# A Minibinder for the Major Tail Protein of Phage TP901-1

Target, phage major tail protein TP901-1: MAKFYAQDYKVTVGTAVLSSSIASVTLDITSDEVETTSFGSSYRSRIGGLKDASVSLDFHQDFGAGAVDALLFPLMGTLVDVKIAPTSGTVTATNPEYRFSALVTQYQPFAGAVGDLATLSVTWPVSGEVVRGTAPAA

Starting binder: GEIIKIAKYLLQNLKNIDKNMKKFQDEIDEMNRDDRRNPPSRRRRRRRRKEKKKDKKLIKILKKLKKKILKQLKKLLKQ

A model of the two together, with the target as the first chain:
Amino acid sequence: MAKFYAQDYKVTVGTAVLSSSIASVTLDITSDEVETTSFGSSYRSRIGGLKDASVSLDFHQDFGAGAVDALLFPLMGTLVDVKIAPTSGTVTATNPEYRFSALVTQYQPFAGAVGDLATLSVTWPVSGEVVRGTAPAA
Amino acid sequence: GEIIKIAKYLLQNLKNIDKNMKKFQDEIDEMNRDDRRNPPSRRRRRRRRKEKKKDKKLIKILKKLKKKILKQLKKLLKQ
Repeated sequence: MAKFYAQDYKVTVGTAVLSSSIASVTLDITSDEVETTSFGSSYRSRIGGLKDASVSLDFHQDFGAGAVDALLFPLMGTLVDVKIAPTSGTVTATNPEYRFSALVTQYQPFAGAVGDLATLSVTWPVSGEVVRGTAPAA
Repeated sequence: GEIIKIAKYLLQNLKNIDKNMKKFQDEIDEMNRDDRRNPPSRRRRRRRRKEKKKDKKLIKILKKLKKKILKQLKKLLKQ
């Protein structure tokens, strides 16, 4: 029986898959009923209350070319597409992909304590709806 | 060099902020136009008010971020 750790999540920010740079991810949908269709296409489900959601990400900081810092710094003030799935496998009803836009309002490149692993945490408000996809995006 | 690259990033961030503040304001304006054409019921009025308040909050957050970035840019150019 395979077990999944939080670090196995597939996390995409914009076009960059950042799964290997993620220490944790939390999607907080705090004010509205989750709206999931049981009869519609297995490809998409809508979740209400979209403007009350936020995403929190803990990254292993990486200042290398094409890595966390280089990708996040230019994104300040932008809406970025975010996708989160429990695994990197095919999107299915048992490996759903949550898709939304987040406003990059925060980036703290130097947030860790001296002597600790270099990590950083962000919390970004979600703009618009959160979609729970149960099939690959078309 | 490096100062010019950082300044270009900060200017691009300012452009992104202005674009998104306008986007959220346009969404508020469209909701207001729609409310005039189709006056909301009690339930829809509550939801509409919540939607507008959220966009206004995002605009306020972006205004604060803009001020921080302008401060950073001013410091950089004085070096």

Every structure and outcome here is computed, so each verdict rests on a prediction and none on an assay.

## The surface around target Leu103 and Thr105

The first step swaps Phe24→Met in the binder's first helix, and the predicted change in binding is a decrease. Phe24 rests against target Leu79 and Leu103, both on strands, whereas the methionine variant cannot be placed on the target with confidence. Methionine is also hydrophobic, but it is narrower and more flexible, so the two leucines probably suit a broad, rigid ring better. The starting design remains the current lead.

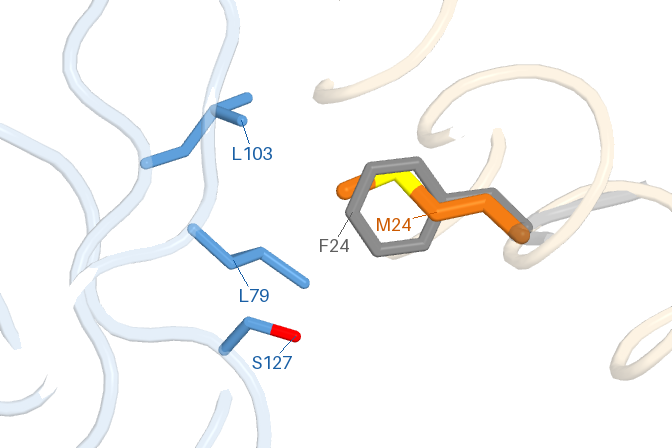
Phe24→Met, laid onto the earlier design's pose near target Leu79, Leu103 and Ser127, with the old side chain gray, the new one orange and target residues blue. Throughout, dashed lines are the polar contacts of just the one model drawn; the description keeps to bonds found in a majority of the models.

The next step pairs Ile61→Arg with Gln72→Trp, both in the second helix. In the calculations, the pair appears to boost binding greatly. Ile61 simply lies against target Thr105. Arg61 keeps that contact, extends to target Pro125, and forms hydrogen bonds to Thr105 and the backbone of Thr123. Arginine suits such a mixed surface because its long stem can pack while its tip donates hydrogen bonds. Gln72 has no lasting contact, but the large ring of Trp72 lies against target Met76 and Pro109.

The binder also shifts on the target. Its Leu10 meets target Phe73, its Asn13 hydrogen-bonds to the backbone of that residue, and its Arg47 reaches target Leu50, while its Lys23 leaves target Leu79. With so much changing together, neither swap can take the credit alone. Both enter the current lead.

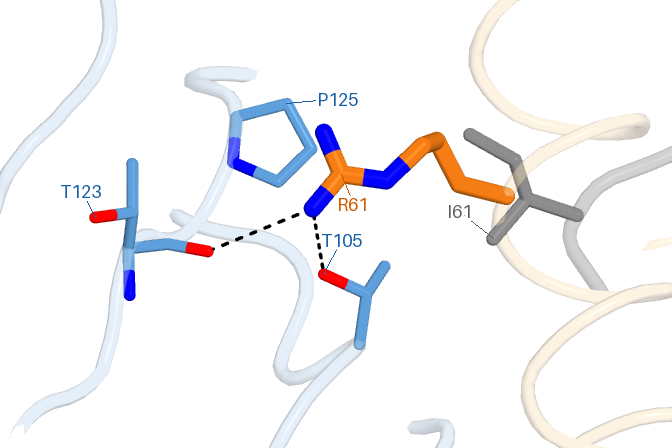
Ile61→Arg with target Thr105, Thr123 and Pro125.

Leu58→Ile follows, also in the second helix. The model suggests that it leaves affinity for the target far lower than before. Leu58 fits against target Leu103, Pro125 and Ser127, and the isoleucine variant has no dependable docked structure. The two side chains are isomers, which points to shape as the cause. Isoleucine branches next to the backbone, where it may crowd the helix or fail to fill the space that leucine reaches. Leu58 stays.

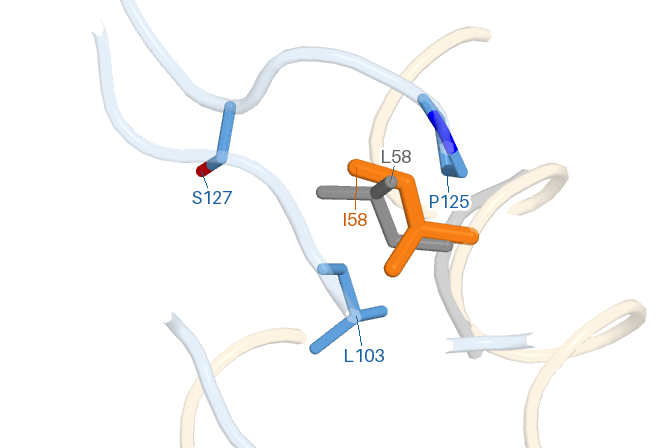
Leu58→Ile with target Leu103, Pro125 and Ser127.

For the binder carrying Leu65→Gln, two turns farther along, predicted association with the target is strongly disfavored relative to the current lead. Leu65 nestles against target Met76 and Thr105, but with glutamine the binder's placement becomes uncertain. An amide is costly to remove from water unless it finds hydrogen-bonding partners, and a likely explanation is that this site offers too little in return. The swap is dropped.

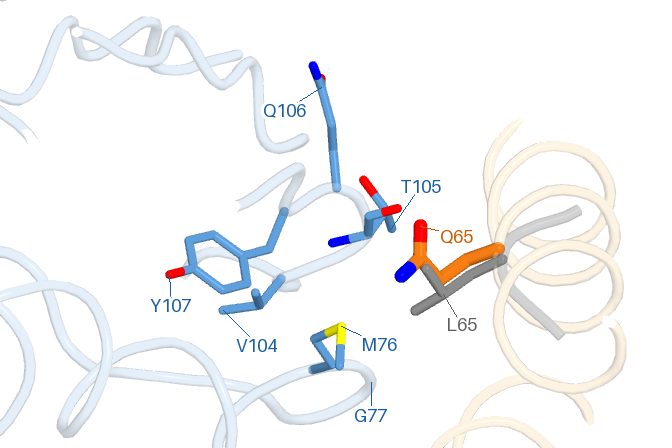
Leu65→Gln near target Met76, Thr105 and their neighbors.

## The helix at target Phe73 and the loop at target Lys51

Swapping in Tyr9→Gln, in the first helix, is expected to make a stronger binder. Tyr9 touches target Phe73, while Gln9 lies against both Phe73 and Pro74 on the same target helix. Elsewhere, binder Leu58 loses touch with target Ser127. The slimmer, more flexible glutamine may settle into this spot more easily than a bulky ring, so an aromatic target residue does not always call for an aromatic partner. Gln9 joins the current lead.

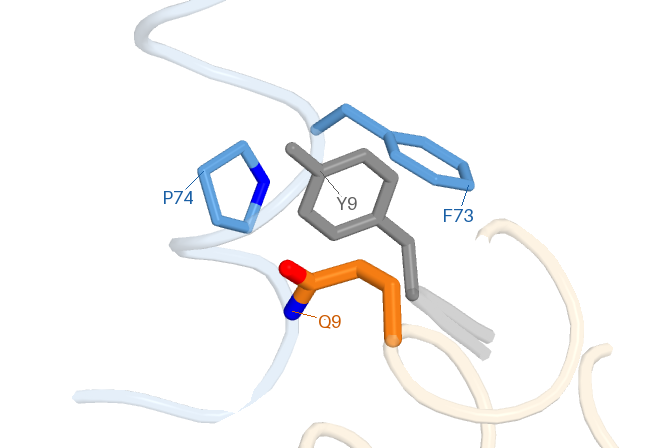
Tyr9→Gln with target Phe73 and Pro74.

For Lys54→Arg together with Leu62→Tyr, both in the second helix, the predicted change in binding is a large decrease. Lys54 only grazes target Lys51, Val126 and Gly128, whereas Leu62 sits against target Gly77 and Leu103. The double variant yields no reliable arrangement of the two chains. Tyrosine may be too large for the space at position 62, and arginine keeps a positive charge near target Lys51, but their effects cannot be separated. Neither is kept.

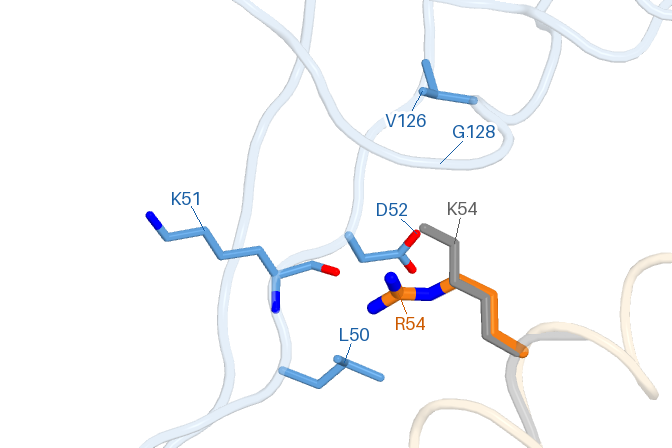
Lys54→Arg, laid onto the earlier design's pose near target Lys51, Asp52, Val126 and Gly128.

The next step combines Ile17→Val in the first helix with Lys54→Leu in the second. By prediction, this pair appears to boost binding. Ile17 rests on target Gly77, which the shorter valine only brushes. Leu54 replaces the glancing contacts of lysine with packing against target Lys51 and Asp52. Two other contacts lapse, binder Lys50 with target Leu50 and binder Ile69 with target Met76.

Leucine can lie along the nonpolar stems of charged residues, and it removes a positive charge from beside target Lys51. That is a plausible source of the gain, although this step does not isolate it. Both swaps pass into the current lead.

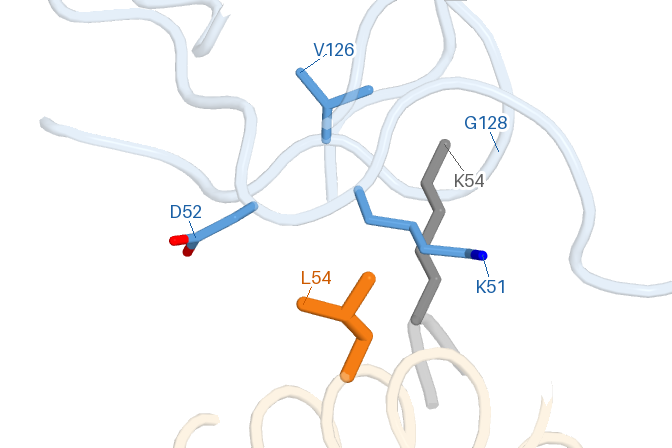
Lys54→Leu with target Lys51, Asp52, Val126 and Gly128.

## Along the binder's two helices

The model suggests that Gly1→Ser with Leu11→Lys leaves affinity about where it was. Position 1 is the binder's amino terminus and position 11 lies in its first helix, and neither holds a steady contact before or after. Binder Leu54 trades target Lys51 for target Leu50. The added hydroxyl and charge presumably find no partner on the target, and the current lead is unchanged.

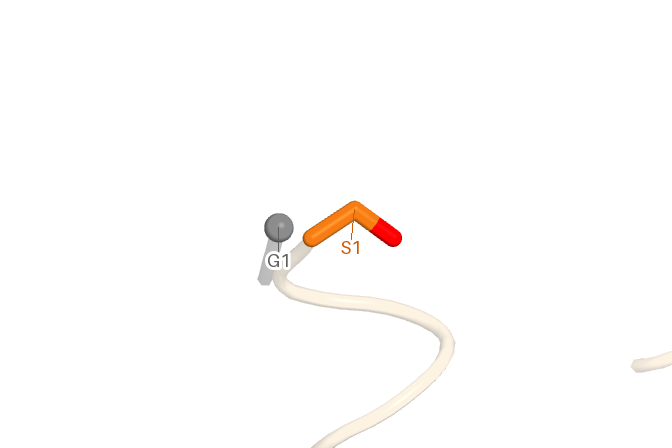
Gly1→Ser, with no target residue close enough to be drawn.

For the binder carrying Arg48→His and Lys68→Gln, computed association is on par with the current lead. Both positions belong to the second helix, and neither engages the target consistently with the old or new side chain. Binder Leu54 again moves from target Lys51 to Leu50. These two positive charges seem to contribute little to recognition, and the swaps are not carried forward.

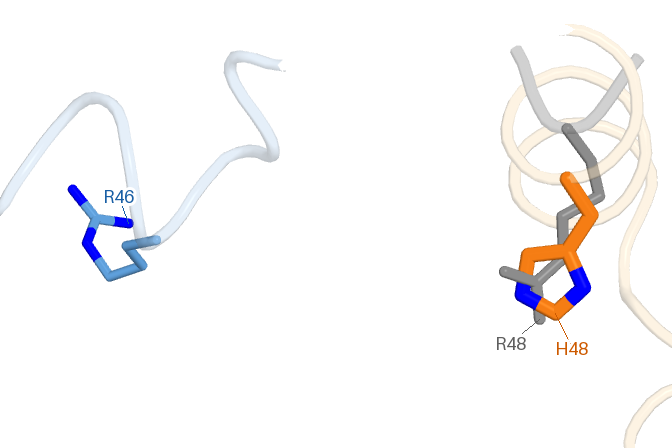
Arg48→His near target Arg46.

Swapping in Ile4→Met and Val17→Ile, both in the first helix, is predicted to give a binder about as good as the current lead. Position 4 has no regular partner either way. The restored Ile17 sits against target Gly77 again, and the contacts of binder Lys50 with target Leu50 and binder Ile69 with target Met76 return. Binder Leu54 loses target Lys51.

Since reversing the swap at position 17 costs nothing evident, Leu54 is the likelier source of the earlier gain, provided that Met4 hides no effect. The current lead keeps Ile4 and Val17.

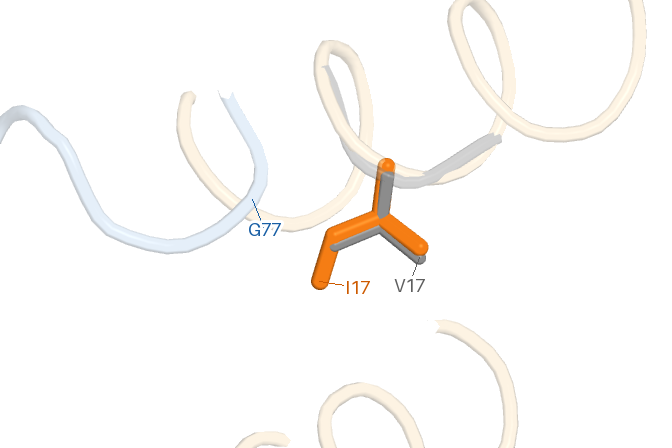
Val17→Ile with target Gly77.

## The face opposite target Leu50 and Lys51

For Pro40→Val with Glu51→Met, the predicted change in binding is essentially none. Position 40, in the loop between the binder's helices, makes no sustained contact as either residue. Binder Glu51, in the second helix, lies against target Lys51 and forms a salt bridge with it. Methionine gives up that pairing and leans on target Leu50, and binder Leu54 likewise turns from Lys51 to Leu50. Nonpolar contact may be making up for the lost charge pair. Neither swap is adopted.

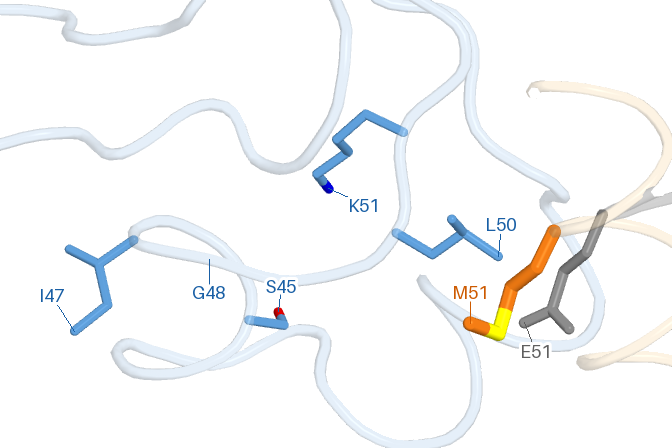
Glu51→Met near target Leu50, Lys51 and their neighbors.

Tested alone, Glu51→Met also appears to be neutral in the calculations. Binder Met51 and Leu54 again favor target Leu50 over Lys51, and this time binder Lys50 gains a salt bridge with target Asp32. The salt bridge made by Glu51 therefore seems replaceable, as is common for charge pairs that compete with water. The current lead retains the glutamate.

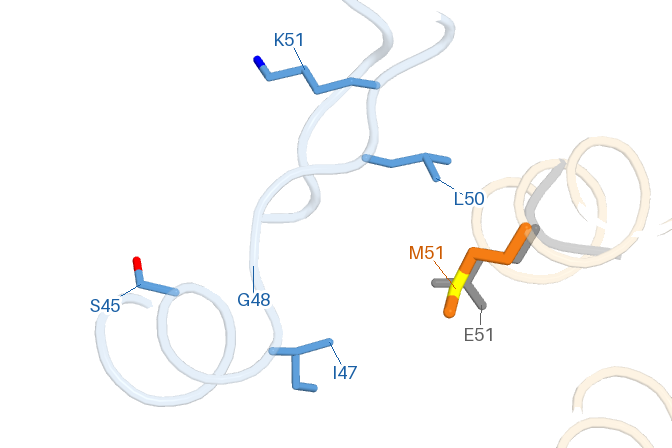
Glu51→Met as a single swap, near target Ile47, Leu50 and Lys51.

## The target backbone at Phe73 and Thr123

The next step makes Asn13→Leu in the first helix and Arg61→His in the second. The model suggests that the pair leaves affinity lower than before. Asn13 hydrogen-bonds to the backbone of target Phe73 and touches target Met76. Leu13 lies against Phe73, Pro74 and Met76, but its side chain cannot form that bond. His61 still covers target Thr105 and Pro125, yet lacks arginine's hydrogen bonds to Thr105 and the Thr123 backbone.

Binder Asn16 gains hydrogen bonds to the backbone of target Pro74 and Met76, while binder Gln9, Leu10 and Leu54 lose their respective contacts with target Pro74, Phe73 and Lys51. The new interactions seem not to repay those lost, though neither swap can be singled out. Asn13 and Arg61 stay.

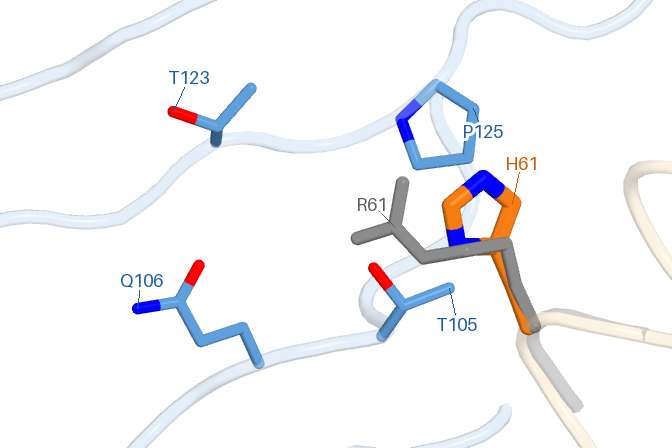
Arg61→His with target Thr105, Thr123 and Pro125.

## Around the binder's connecting loop

For the binder carrying only Arg48→His, early in the second helix, predicted association is on par with the current lead. Neither side chain keeps hold of the target, and no other contact changes. This supports the view that the arginine adds little at the interface, and the swap is set aside.

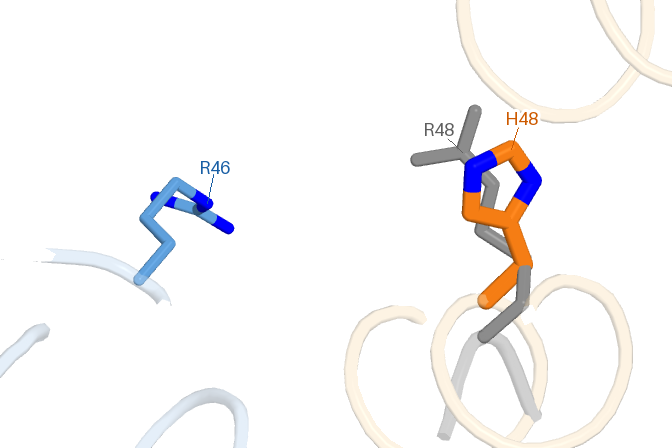
Arg48→His as a single swap, near target Arg46.

Swapping in Pro40→Val and Arg48→His together is expected to leave an about equally good binder. Both positions remain without steady partners on the target. Replacing proline should loosen the binder's loop, but any such effect does not show in the modelled contacts. The current lead stands.

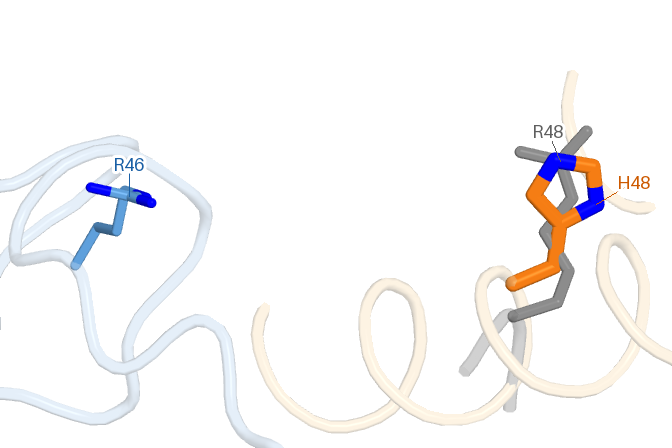
Arg48→His near target Arg46, in the variant that also carries Pro40→Val.

For Met31→His with Asp34→Gly, late in the first helix, the predicted change in binding is a large decrease. Neither original residue has a stable contact with the target, yet the variant no longer docks convincingly, so direct contacts do not explain the result. Glycine tends to destabilize helices, and histidine may disturb packing within the binder. Either could unsettle the scaffold, and both swaps are discarded.

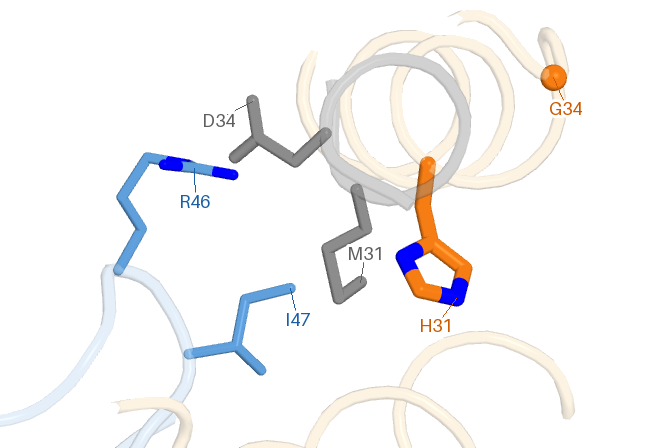
Met31→His and Asp34→Gly, laid onto the earlier design's pose near target Arg46 and Ile47.

## The interface as a whole

The best design overall carries Tyr9→Gln, Ile17→Val, Lys54→Leu, Ile61→Arg and Gln72→Trp. It is predicted to bind far better than the starting design, and its interface is modelled with confidence.

Final binder: GEIIKIAKQLLQNLKNVDKNMKKFQDEIDEMNRDDRRNPPSRRRRRRRRKEKKLDKKLIKRLKKLKKKILKWLKKLLKQ

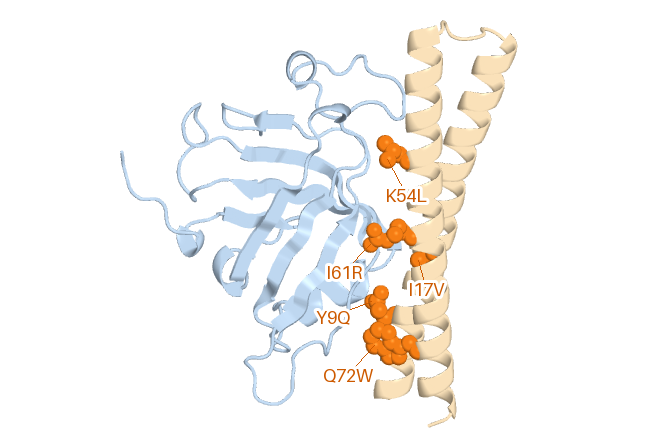
The whole final complex, with the target pale blue, the binder pale orange and the side chains that differ from the start as orange spheres.

The predictions favor a closely fitted nonpolar core against target Met76, Leu79, Leu103, Thr105 and Pro125. On the binder, this means an aromatic ring at position 24 and leucines at 58 and 65. Leucine is also the safer choice at 62, although its only replacement comes paired with another swap.

Around that core, the favored design has a long hydrogen-bond donor, Arg61, reaching target Thr105 and Thr123, and a large ring, Trp72, against target Phe73, Met76 and Pro109. Binder Asn13 and Asn20 hydrogen-bond to the backbone of target Phe73 and Gly77. Glutamine is preferred to tyrosine at position 9, and leucine appears preferable to lysine at 54, beside target Lys51 and Asp52. Salt bridges from binder Lys50, Glu51 and Lys57 to target Glu33, Lys51 and Asp52 complete the interface, though the one from Glu51 seems optional.

The predictions give little reason to vary binder positions 1, 4, 11, 40, 48 or 68. They argue against methionine at 24, isoleucine at 58, glutamine at 65, and giving up the hydrogen bonds at 13 and 61 together. They also counsel against swaps that may weaken a helix, even at positions with no steady hold on the target.